# Mutating a minibinder against a bacterial GGDEF domain-containing protein

The target is a bacterial GGDEF domain-containing protein.

Target sequence: MPMKGGAGVKKLESKFQGSMEAGFGRILNRDLFLFLLDLEVKRAQRYQNFLCLMLLKIKQLSKDHNGEGLETCNRILSNLLMEEMRESDIIGSLELNKLVVLLPYADVKAGDHVKSRFGDALKYYEFKNRGFEITIDQVCFPVHGTNTMDLIKKALEAEST

Starting binder: MSEEQKELMEELRRIFMRYGMEPLPPKLRRLEYQIYVFIFEGDEESFREARRLIKELEKLMAQ

Predicted starting complex, target first:
């Protein structure tokens, strides 16, 4: 059974839902995230803006010593990412082991900086010791694709692109 | 998408075309996302909220 955080942490998470964030301050389900992503890609096409996607994949290496599951890992990872996201950024869960972050108005270089911040944030939790490995793959409009499906496909296929 | 979702998306598109604002200020950006979510939810209560917020967005963009 996973170790539960204190009651204060849970209350703070609930308190911040939907407050000052440009998106929602919560993890979007697959369908809603993809709906918003398509709208943002169309906006980027229309105004010739940049945007980036970060795909974070959770690989379960083995059961950990403490019995933590993939759901707990997803929640912890989501919270770490949300603390590093900008007001305009959106986060969704495509699958329990795949989190995706949309960065509107981010070119490749801006995306590199965010990826580095995410990587640093992951160090605050011992994922590998708990049986999980996290990879972060970045794809950017328009460099890596010019429509929604191409971007998602490349993100899912990426191993360090 | 349903016909109501298409009509609401088209109304929003017309507002953006009329006022020509890009990028939207943060307050308007948040309002835009909320409208999209209500359109996506697609029930009658959500559509009523979407219509209300679209009017608020247009009012703010016209200032």
């Amino acid at each position: 059974m996973p170790m539960k955080g204190g009651a204060g942490v849970k209350k703070l998470e609930s308190k911040f839902q939907g407050s000052m964030e440009a998106g929602f301050g919560r993890i979007l389900n697959r369908d809603l995230f993809l709906f918003l992503l398509d709208l943002e890609v169309k906006r980027a096409q229309r105004y010739q803006n940049f945007l980036c996607l970060m795909l974070l994949k959770i690989k379960q290496l083995s059961k950990d010593h403490n019995g933590e599951g993939l759901e707990t890992c997803n929640r912890i990872l989501s919270n770490l990412l949300m603390e590093e996201m900008r007001e305009s950024d959106i986060i969704g869960s495509l699958e329990l082991n795949k989190l995706v972050v949309l960065l509107p108005y981010a070119d490749v270089k801006a995306g590199d900086h965010v990826k580095s911040r995410f990587g640093d944030a992951l160090k605050y939790y011992e994922f590998k010791n708990r049986g999980f490995e996290i990879t972060i793959d970045q794809v950017c409009f328009p460099v890596h694709g010019t429509n929604t499906m191409d971007l998602i496909k490349k993100a899912l296929e990426a191993e360090s692109t | 998408m349903s016909e109501e979702q298409k009509e609401l998306m088209e109304e929003l598109r017309r507002i953006f075309m009329r006022y020509g604002m890009e990028p939207l200020p943060p307050k308007l950006r948040r309002l835009e996302y909320q409208i999209y979510v209500f359109i996506f939810e697609g029930d009658e209560e959500s559509f009523r909220e979407a219509r209300r917020l679209i009017k608020e967005l247009e009012k703010l963009m016209a200032q």

All structures and binding effects here are predicted by computation, and none is measured in a lab.

## Step 1

The first mutation is P to A at position 23, a loop residue resting against the target's Y105. No real change in binding is predicted, so the starting design remains the baseline.

Alanine still touches Y105, although the binder shifts and trades some contacts elsewhere. The proline ring seems dispensable here.

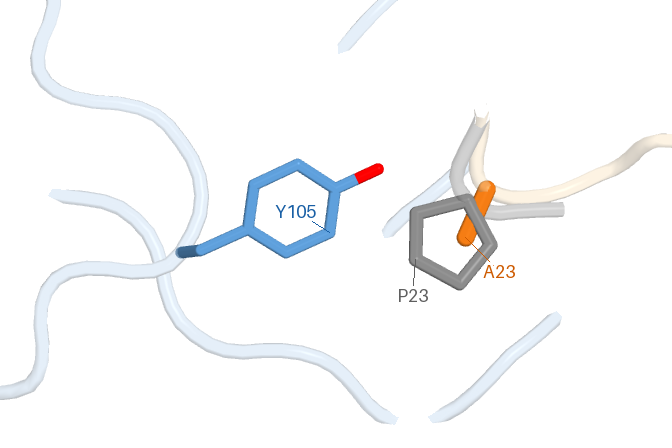
P to A at position 23 beside the target's Y105, with the old binder laid onto the new pose, the old side chain gray, the new one orange and the target residue blue. Each close-up shows one of several predicted models, with close polar atoms joined by dashes; the text goes by what most predictions agree on, which may be fewer bonds.

## Step 2

Next is M to R at position 21, in the same loop, where methionine has no steady target contact. The result is a large predicted gain, and this becomes the baseline.

Arginine makes no steady contact either, but the pose shifts. The binder's L24 backbone now hydrogen-bonds to the target's Y105, and the binder's P26 and R30 settle against the target's E87. The benefit is probably indirect, through how the loop sits.

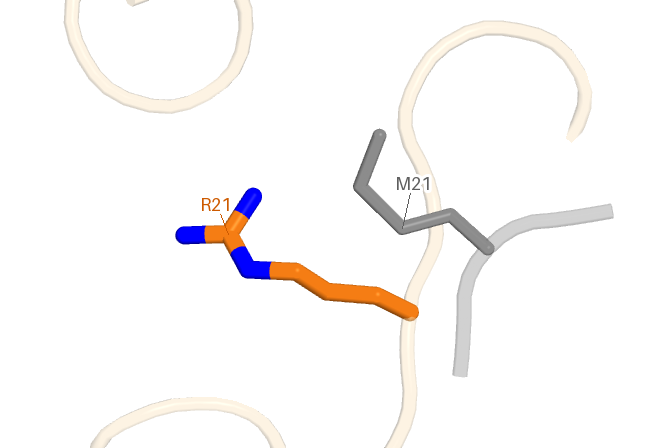
M to R at position 21, with no target residue near enough to draw.

## Step 3

This step pairs F to A at position 38 with E to R at position 49. The binder's F38, in helix 2, lies against the target's F16, which E49 grazes from helix 3. Together they are expected to hurt badly, and both are dropped.

Neither new residue holds a target contact, and the binder moves. Lost aromatic packing is a plausible cause, though the charge reversal could also matter.

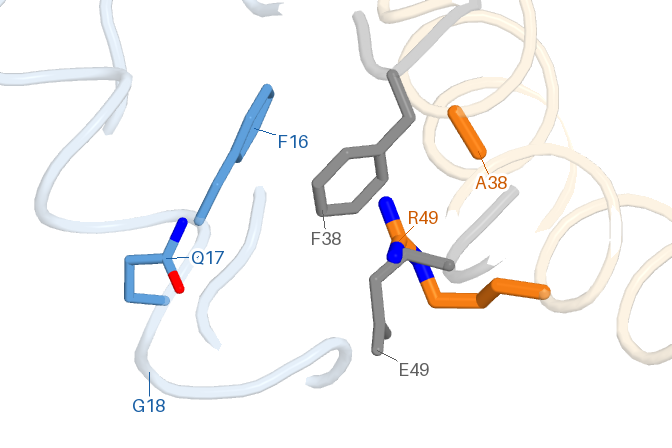
F to A at position 38 and E to R at position 49, with the target's F16, Q17 and G18.

## Step 4

Here we have E to S at position 22 and K to L at position 27. The binder's E22 leans on the target's Y47 and Y105 and hydrogen-bonds to its N49 and Y105, while K27 brushes the target's E87. A large loss is predicted, so the baseline stands.

No reliable pose emerges. Serine may be too short for glutamate's hydrogen bonds, but the two mutations cannot be separated.

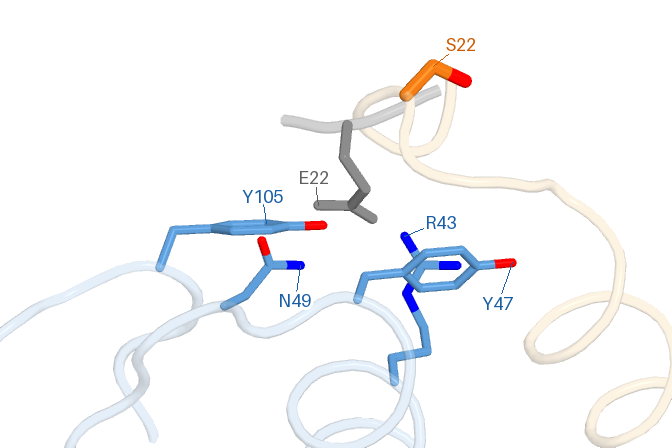
E to S at position 22, with the target's R43, Y47, N49 and Y105.

## Step 5

Now E to I at position 22 comes with L to Q at position 24. Both old residues hydrogen-bond to the target's Y105, L24 through its backbone, and E22 also bonds to the target's N49. This pair is expected to hurt and is set aside.

Isoleucine lies against the target's R43 and Y47, but its side chain cannot hydrogen-bond. Glutamine finds no steady partner in the shifted pose. The loop has probably lost its polar attachment.

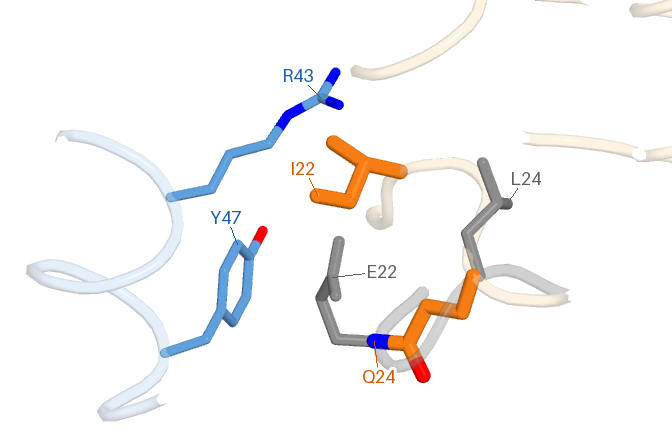
E to I at position 22 and L to Q at position 24 near the target's R43 and Y47, with the old binder laid onto the new pose.

## Step 6

The mutation is L to A at position 12, a helix 1 residue with no steady target contact. The prediction is a large loss, and leucine stays.

Alanine makes no contact either, yet the binder shifts, losing packing against the target's E87 and L32. Leucine may support the binder's own fold, which positions the interface.

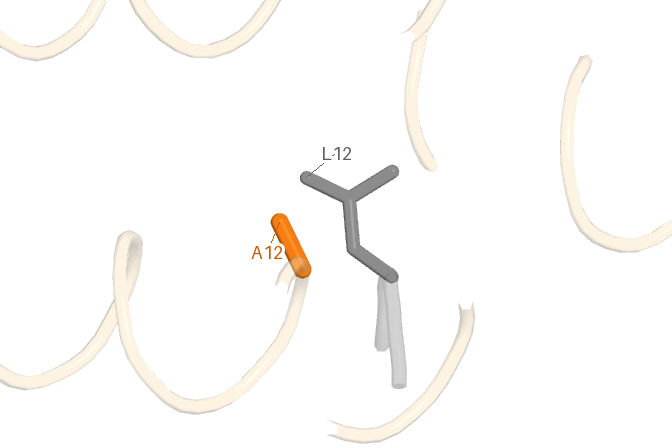
L to A at position 12, with no target residue within drawing range.

## Step 7

This time it is K to H at position 27 alone, in helix 2, where lysine grazes the target's E87. It is expected to hurt considerably, leaving the baseline unchanged.

Histidine grazes E87 too. The pose shifts, and the binder's Y36 leaves the target's F35 while other contacts form. These changes do not clearly explain the loss.

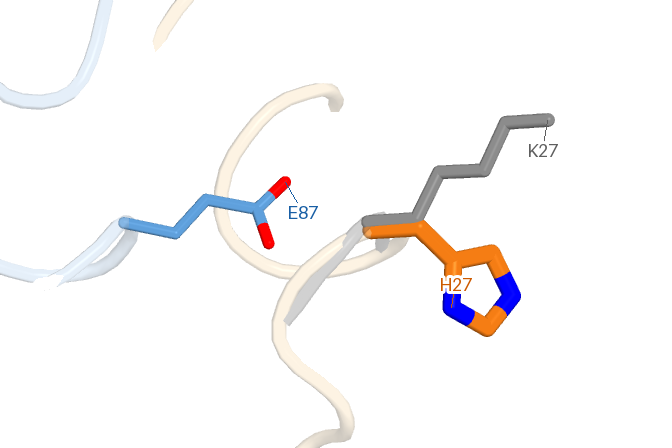
K to H at position 27 beside the target's E87, with the old binder laid onto the new pose.

## Step 8

E to G at position 22 removes the side chain that contacts the target's Y47, N49 and Y105. A large predicted loss follows, so glutamate is kept.

Glycine only skims Y105, and the binder's L24 and R29 also lose their hydrogen bonds to it. This single mutation suggests that E22 holds the surrounding loop in place, though glycine's flexibility may contribute.

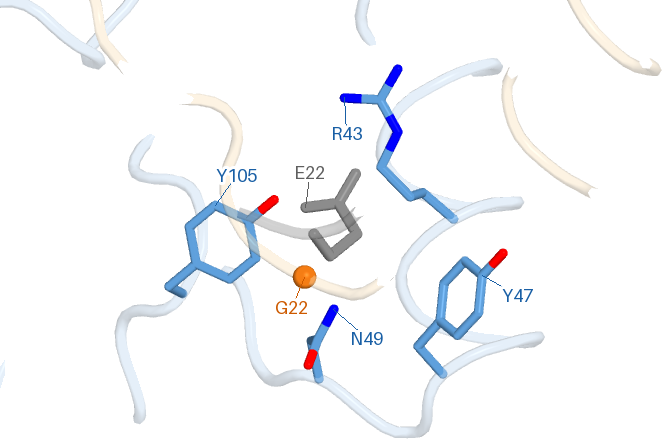
E to G at position 22, with the target's R43, Y47, N49 and Y105.

## Step 9

Two helix 2 mutations come together: R to M at position 30 and Y to F at position 36. The binder's R30 forms a salt bridge with the target's E87, and its Y36 sits against the target's F35, L36 and L39. The pair is expected to hurt a lot and is discarded.

Phenylalanine keeps all three hydrophobic contacts, whereas methionine hardly reaches E87. The missing salt bridge is the likelier cause, though an effect of the lost hydroxyl cannot be excluded.

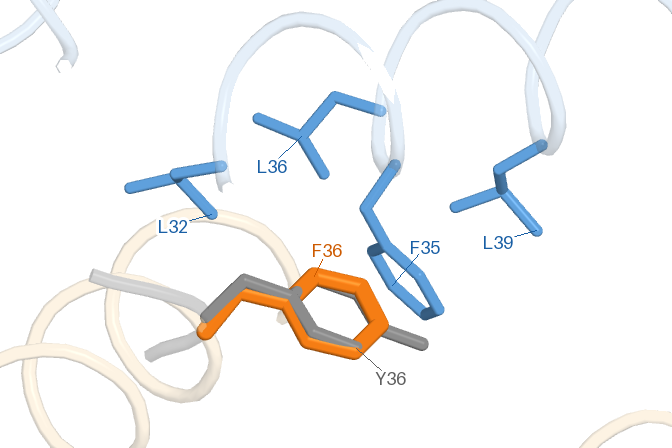
Y to F at position 36, with the target's L32, F35, L36 and L39.

## Step 10

This step combines E to L at position 22 with L to A at position 28. Glutamate hydrogen-bonds to the target's N49 and Y105, while L28 in helix 2 has no steady target contact. The predicted loss is large, and neither is retained.

Leucine at 22 packs against the target's R43 and Y47 without those hydrogen bonds, and the pose shifts. That fits a need for glutamate, although alanine at 28, still out of contact, might also loosen the fold.

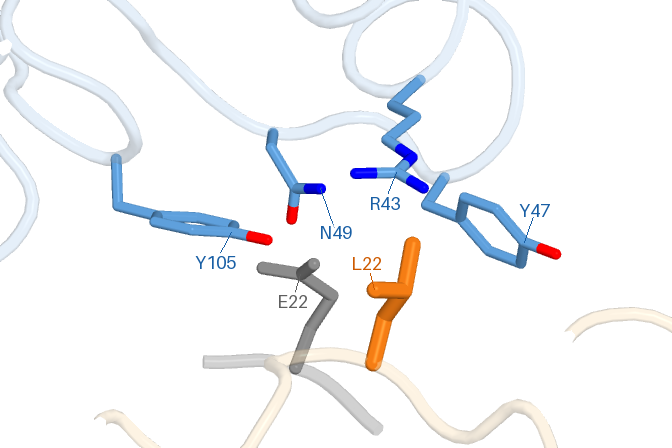
E to L at position 22, with the target's R43, Y47, N49 and Y105.

## Step 11

Next come R to L at position 29 and V to A at position 37, both in helix 2. Arginine forms a salt bridge with the target's E40 and a hydrogen bond with its Y105, but sits near its positively charged R43. Valine touches the target's F24 and L32. The pair is expected to help and becomes the baseline.

In the shifted pose, leucine nestles against the target's S88, P104 and Y105, while alanine only brushes its L32. Nonpolar packing and relief of charge repulsion may outweigh the lost polar bonds, but neither mutation is tested alone.

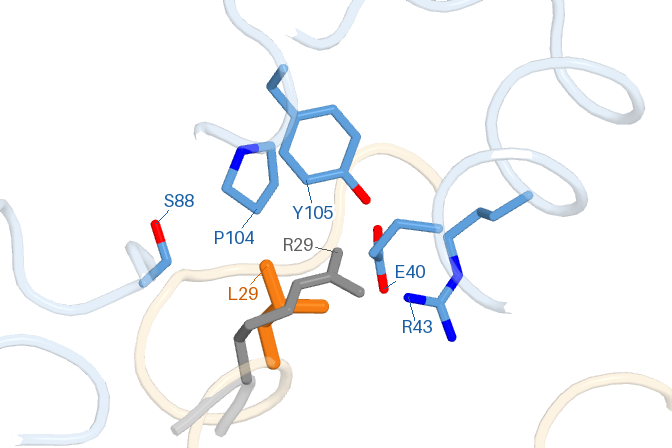
R to L at position 29, with the target's E40, R43, S88, P104 and Y105.

## Step 12

The mutation is F to L at position 16, in helix 1, where phenylalanine just reaches the target's R43. Predicted binding is essentially unchanged, and the baseline holds.

Leucine has no steady target contact, so the ring's slight touch probably contributes little.

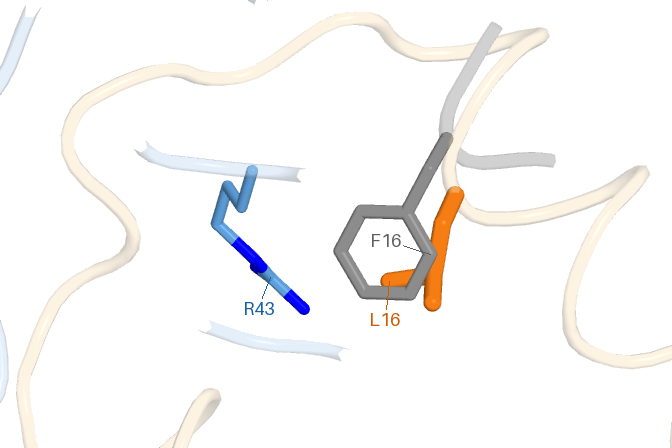
F to L at position 16, near the target's R43.

## Step 13

Here Y to R at position 33 joins E to R at position 45. Tyrosine, in helix 2, contacts the target's F24, L36 and I90 and hydrogen-bonds to its E40, while E45 in helix 3 has no steady partner. A large loss is predicted, and both are rejected.

Arginine at 33 still touches L36 and I90 and bonds to the target's S88 backbone, but gives up F24 and E40. The binder's L29 also loses some packing. This largely nonpolar site probably prefers a ring to a charge, though R45, still out of contact, may share the blame.

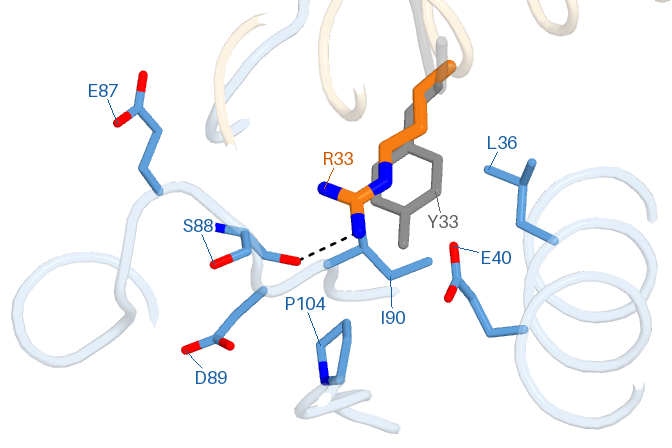
Y to R at position 33, with the target's L36, E40, E87, S88, D89, I90 and P104.

## Step 14

Y to I at position 36 replaces the ring lying across the target's F35, L36 and L39. This is expected to hurt, so tyrosine remains.

Isoleucine keeps the first two contacts but misses L39. Covering this patch seems to take an aromatic ring's reach.

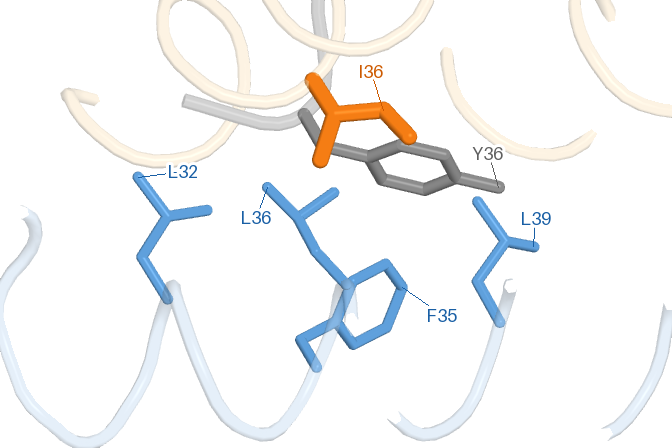
Y to I at position 36, with the target's L32, F35, L36 and L39.

## Step 15

The mutations are E to L at position 22 and E to L at position 32. The binder's E22 hydrogen-bonds to the target's N49 and Y105. Its E32, in helix 2, forms a salt bridge with the target's R43 while lying near the like-charged E40. The outcome is a large predicted loss, and the baseline stays.

The binder docks differently, with leucine 22 on the target's E40, I90 and P104, and leucine 32 on the target's L32 and L36. The two glutamates probably help specify its orientation.

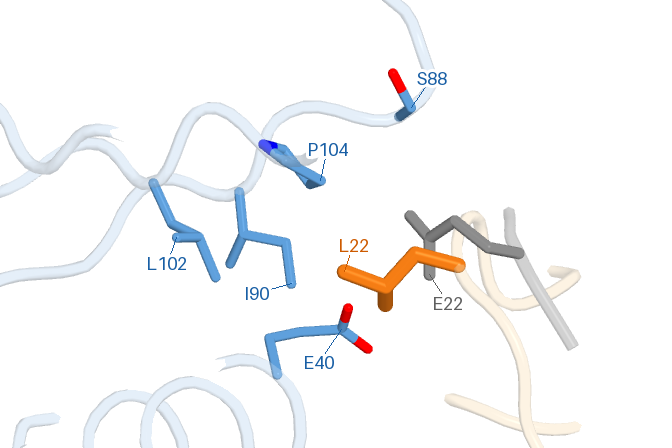
E to L at position 22 near the target's E40, S88, I90, L102 and P104, with the old binder laid onto the new pose.

## Step 16

This step pairs F to M at position 16 with K to H at position 27. The old residues lightly touch the target's R43 and E87, respectively. There is a predicted gain, and both mutations enter the baseline.

The new residues touch the same partners just as lightly, and the binder's F40 gains a contact with the target's D31. That hardly explains the gain. Histidine alone gives a predicted loss on the earlier baseline in step 7, so its effect may depend on context.

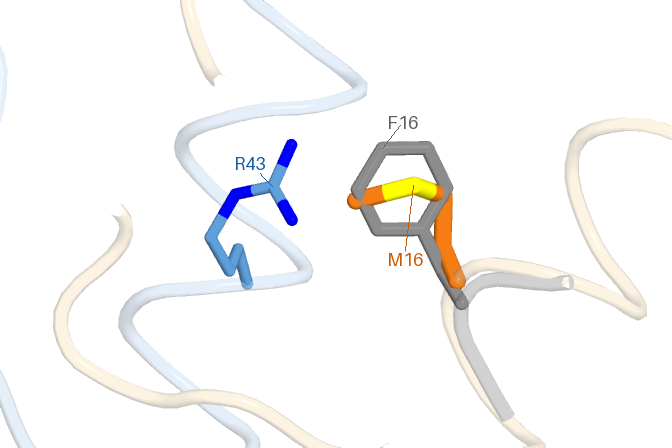
F to M at position 16, near the target's R43.

## Step 17

E to Q at position 32 neutralizes the side chain that pairs with the target's R43 and sits close to its E40. It is expected to hurt severely and is not kept.

Glutamine makes no steady contact, the pose shifts, and the binder's E22 loses both hydrogen bonds. Because the two side chains are similar in size, the charge is probably what matters.

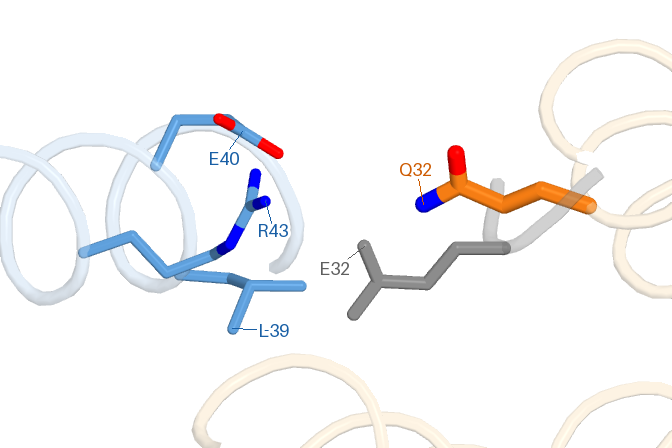
E to Q at position 32, with the target's L39, E40 and R43.

## Step 18

Here the mutations are H to I at position 27 and E to W at position 45. Histidine grazes the target's E87, and glutamate has no steady target contact. The pair brings a large predicted loss and is dropped.

No dependable pose is found, so contacts cannot explain it. Both mutations swap polar residues for hydrophobic ones, which may suit these peripheral positions poorly.

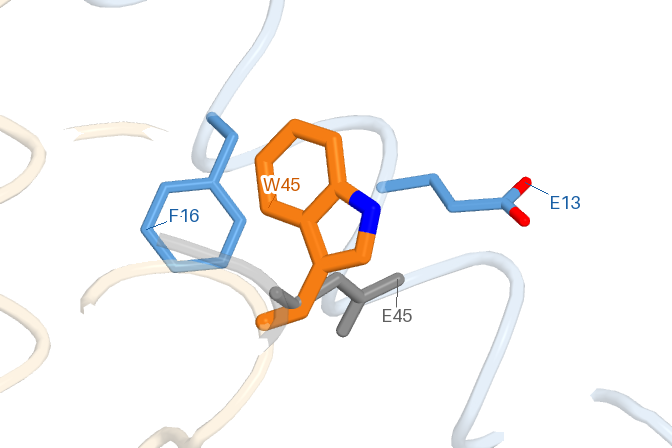
E to W at position 45, with the target's E13 and F16.

## The final design and what the target wants

The best design is the baseline from step 16: MSEEQKELMEELRRIMMRYGREPLPPHLLRLEYQIYAFIFEGDEESFREARRLIKELEKLMAQ

It carries F to M at position 16, M to R at position 21, K to H at position 27, R to L at position 29 and V to A at position 37. Its modelled interface is confident, with a large predicted gain over the start.

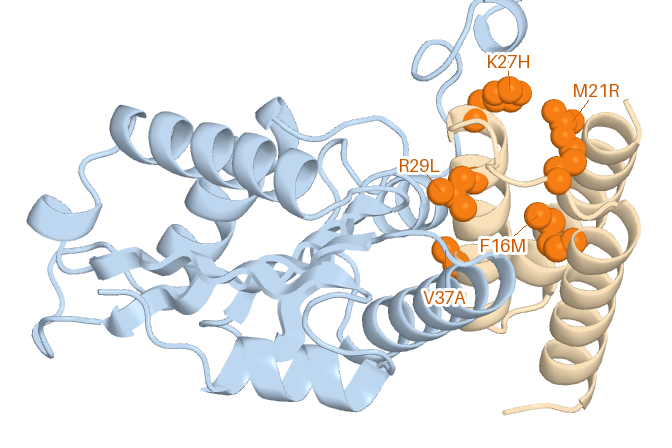
The whole final complex, with the target pale blue, the binder pale orange and the side chains that differ from the start as orange spheres.

The predictions favor a binder with aromatic packing held in register by charged residues. The best-supported charges are glutamate at 22, hydrogen-bonding to the target's N49 and Y105, and glutamate at 32, pairing with its R43. Tyrosine at 36 covers the target's F35, L36 and L39, beside the binder's F40, which is never varied.

Paired mutations give weaker support for tyrosine at 33 facing the target's E40 and I90, leucine at 29 against its P104 and Y105, arginine at 30 by its E87, and phenylalanine at 38 on its F16. Without steadily touching the target, arginine at 21 and leucine at 12 are also favored.

The predictions argue against replacing either key glutamate, trimming the interface aromatics or shrinking L12. They also caution against aliphatic residues at 27, although those appear only alongside other mutations.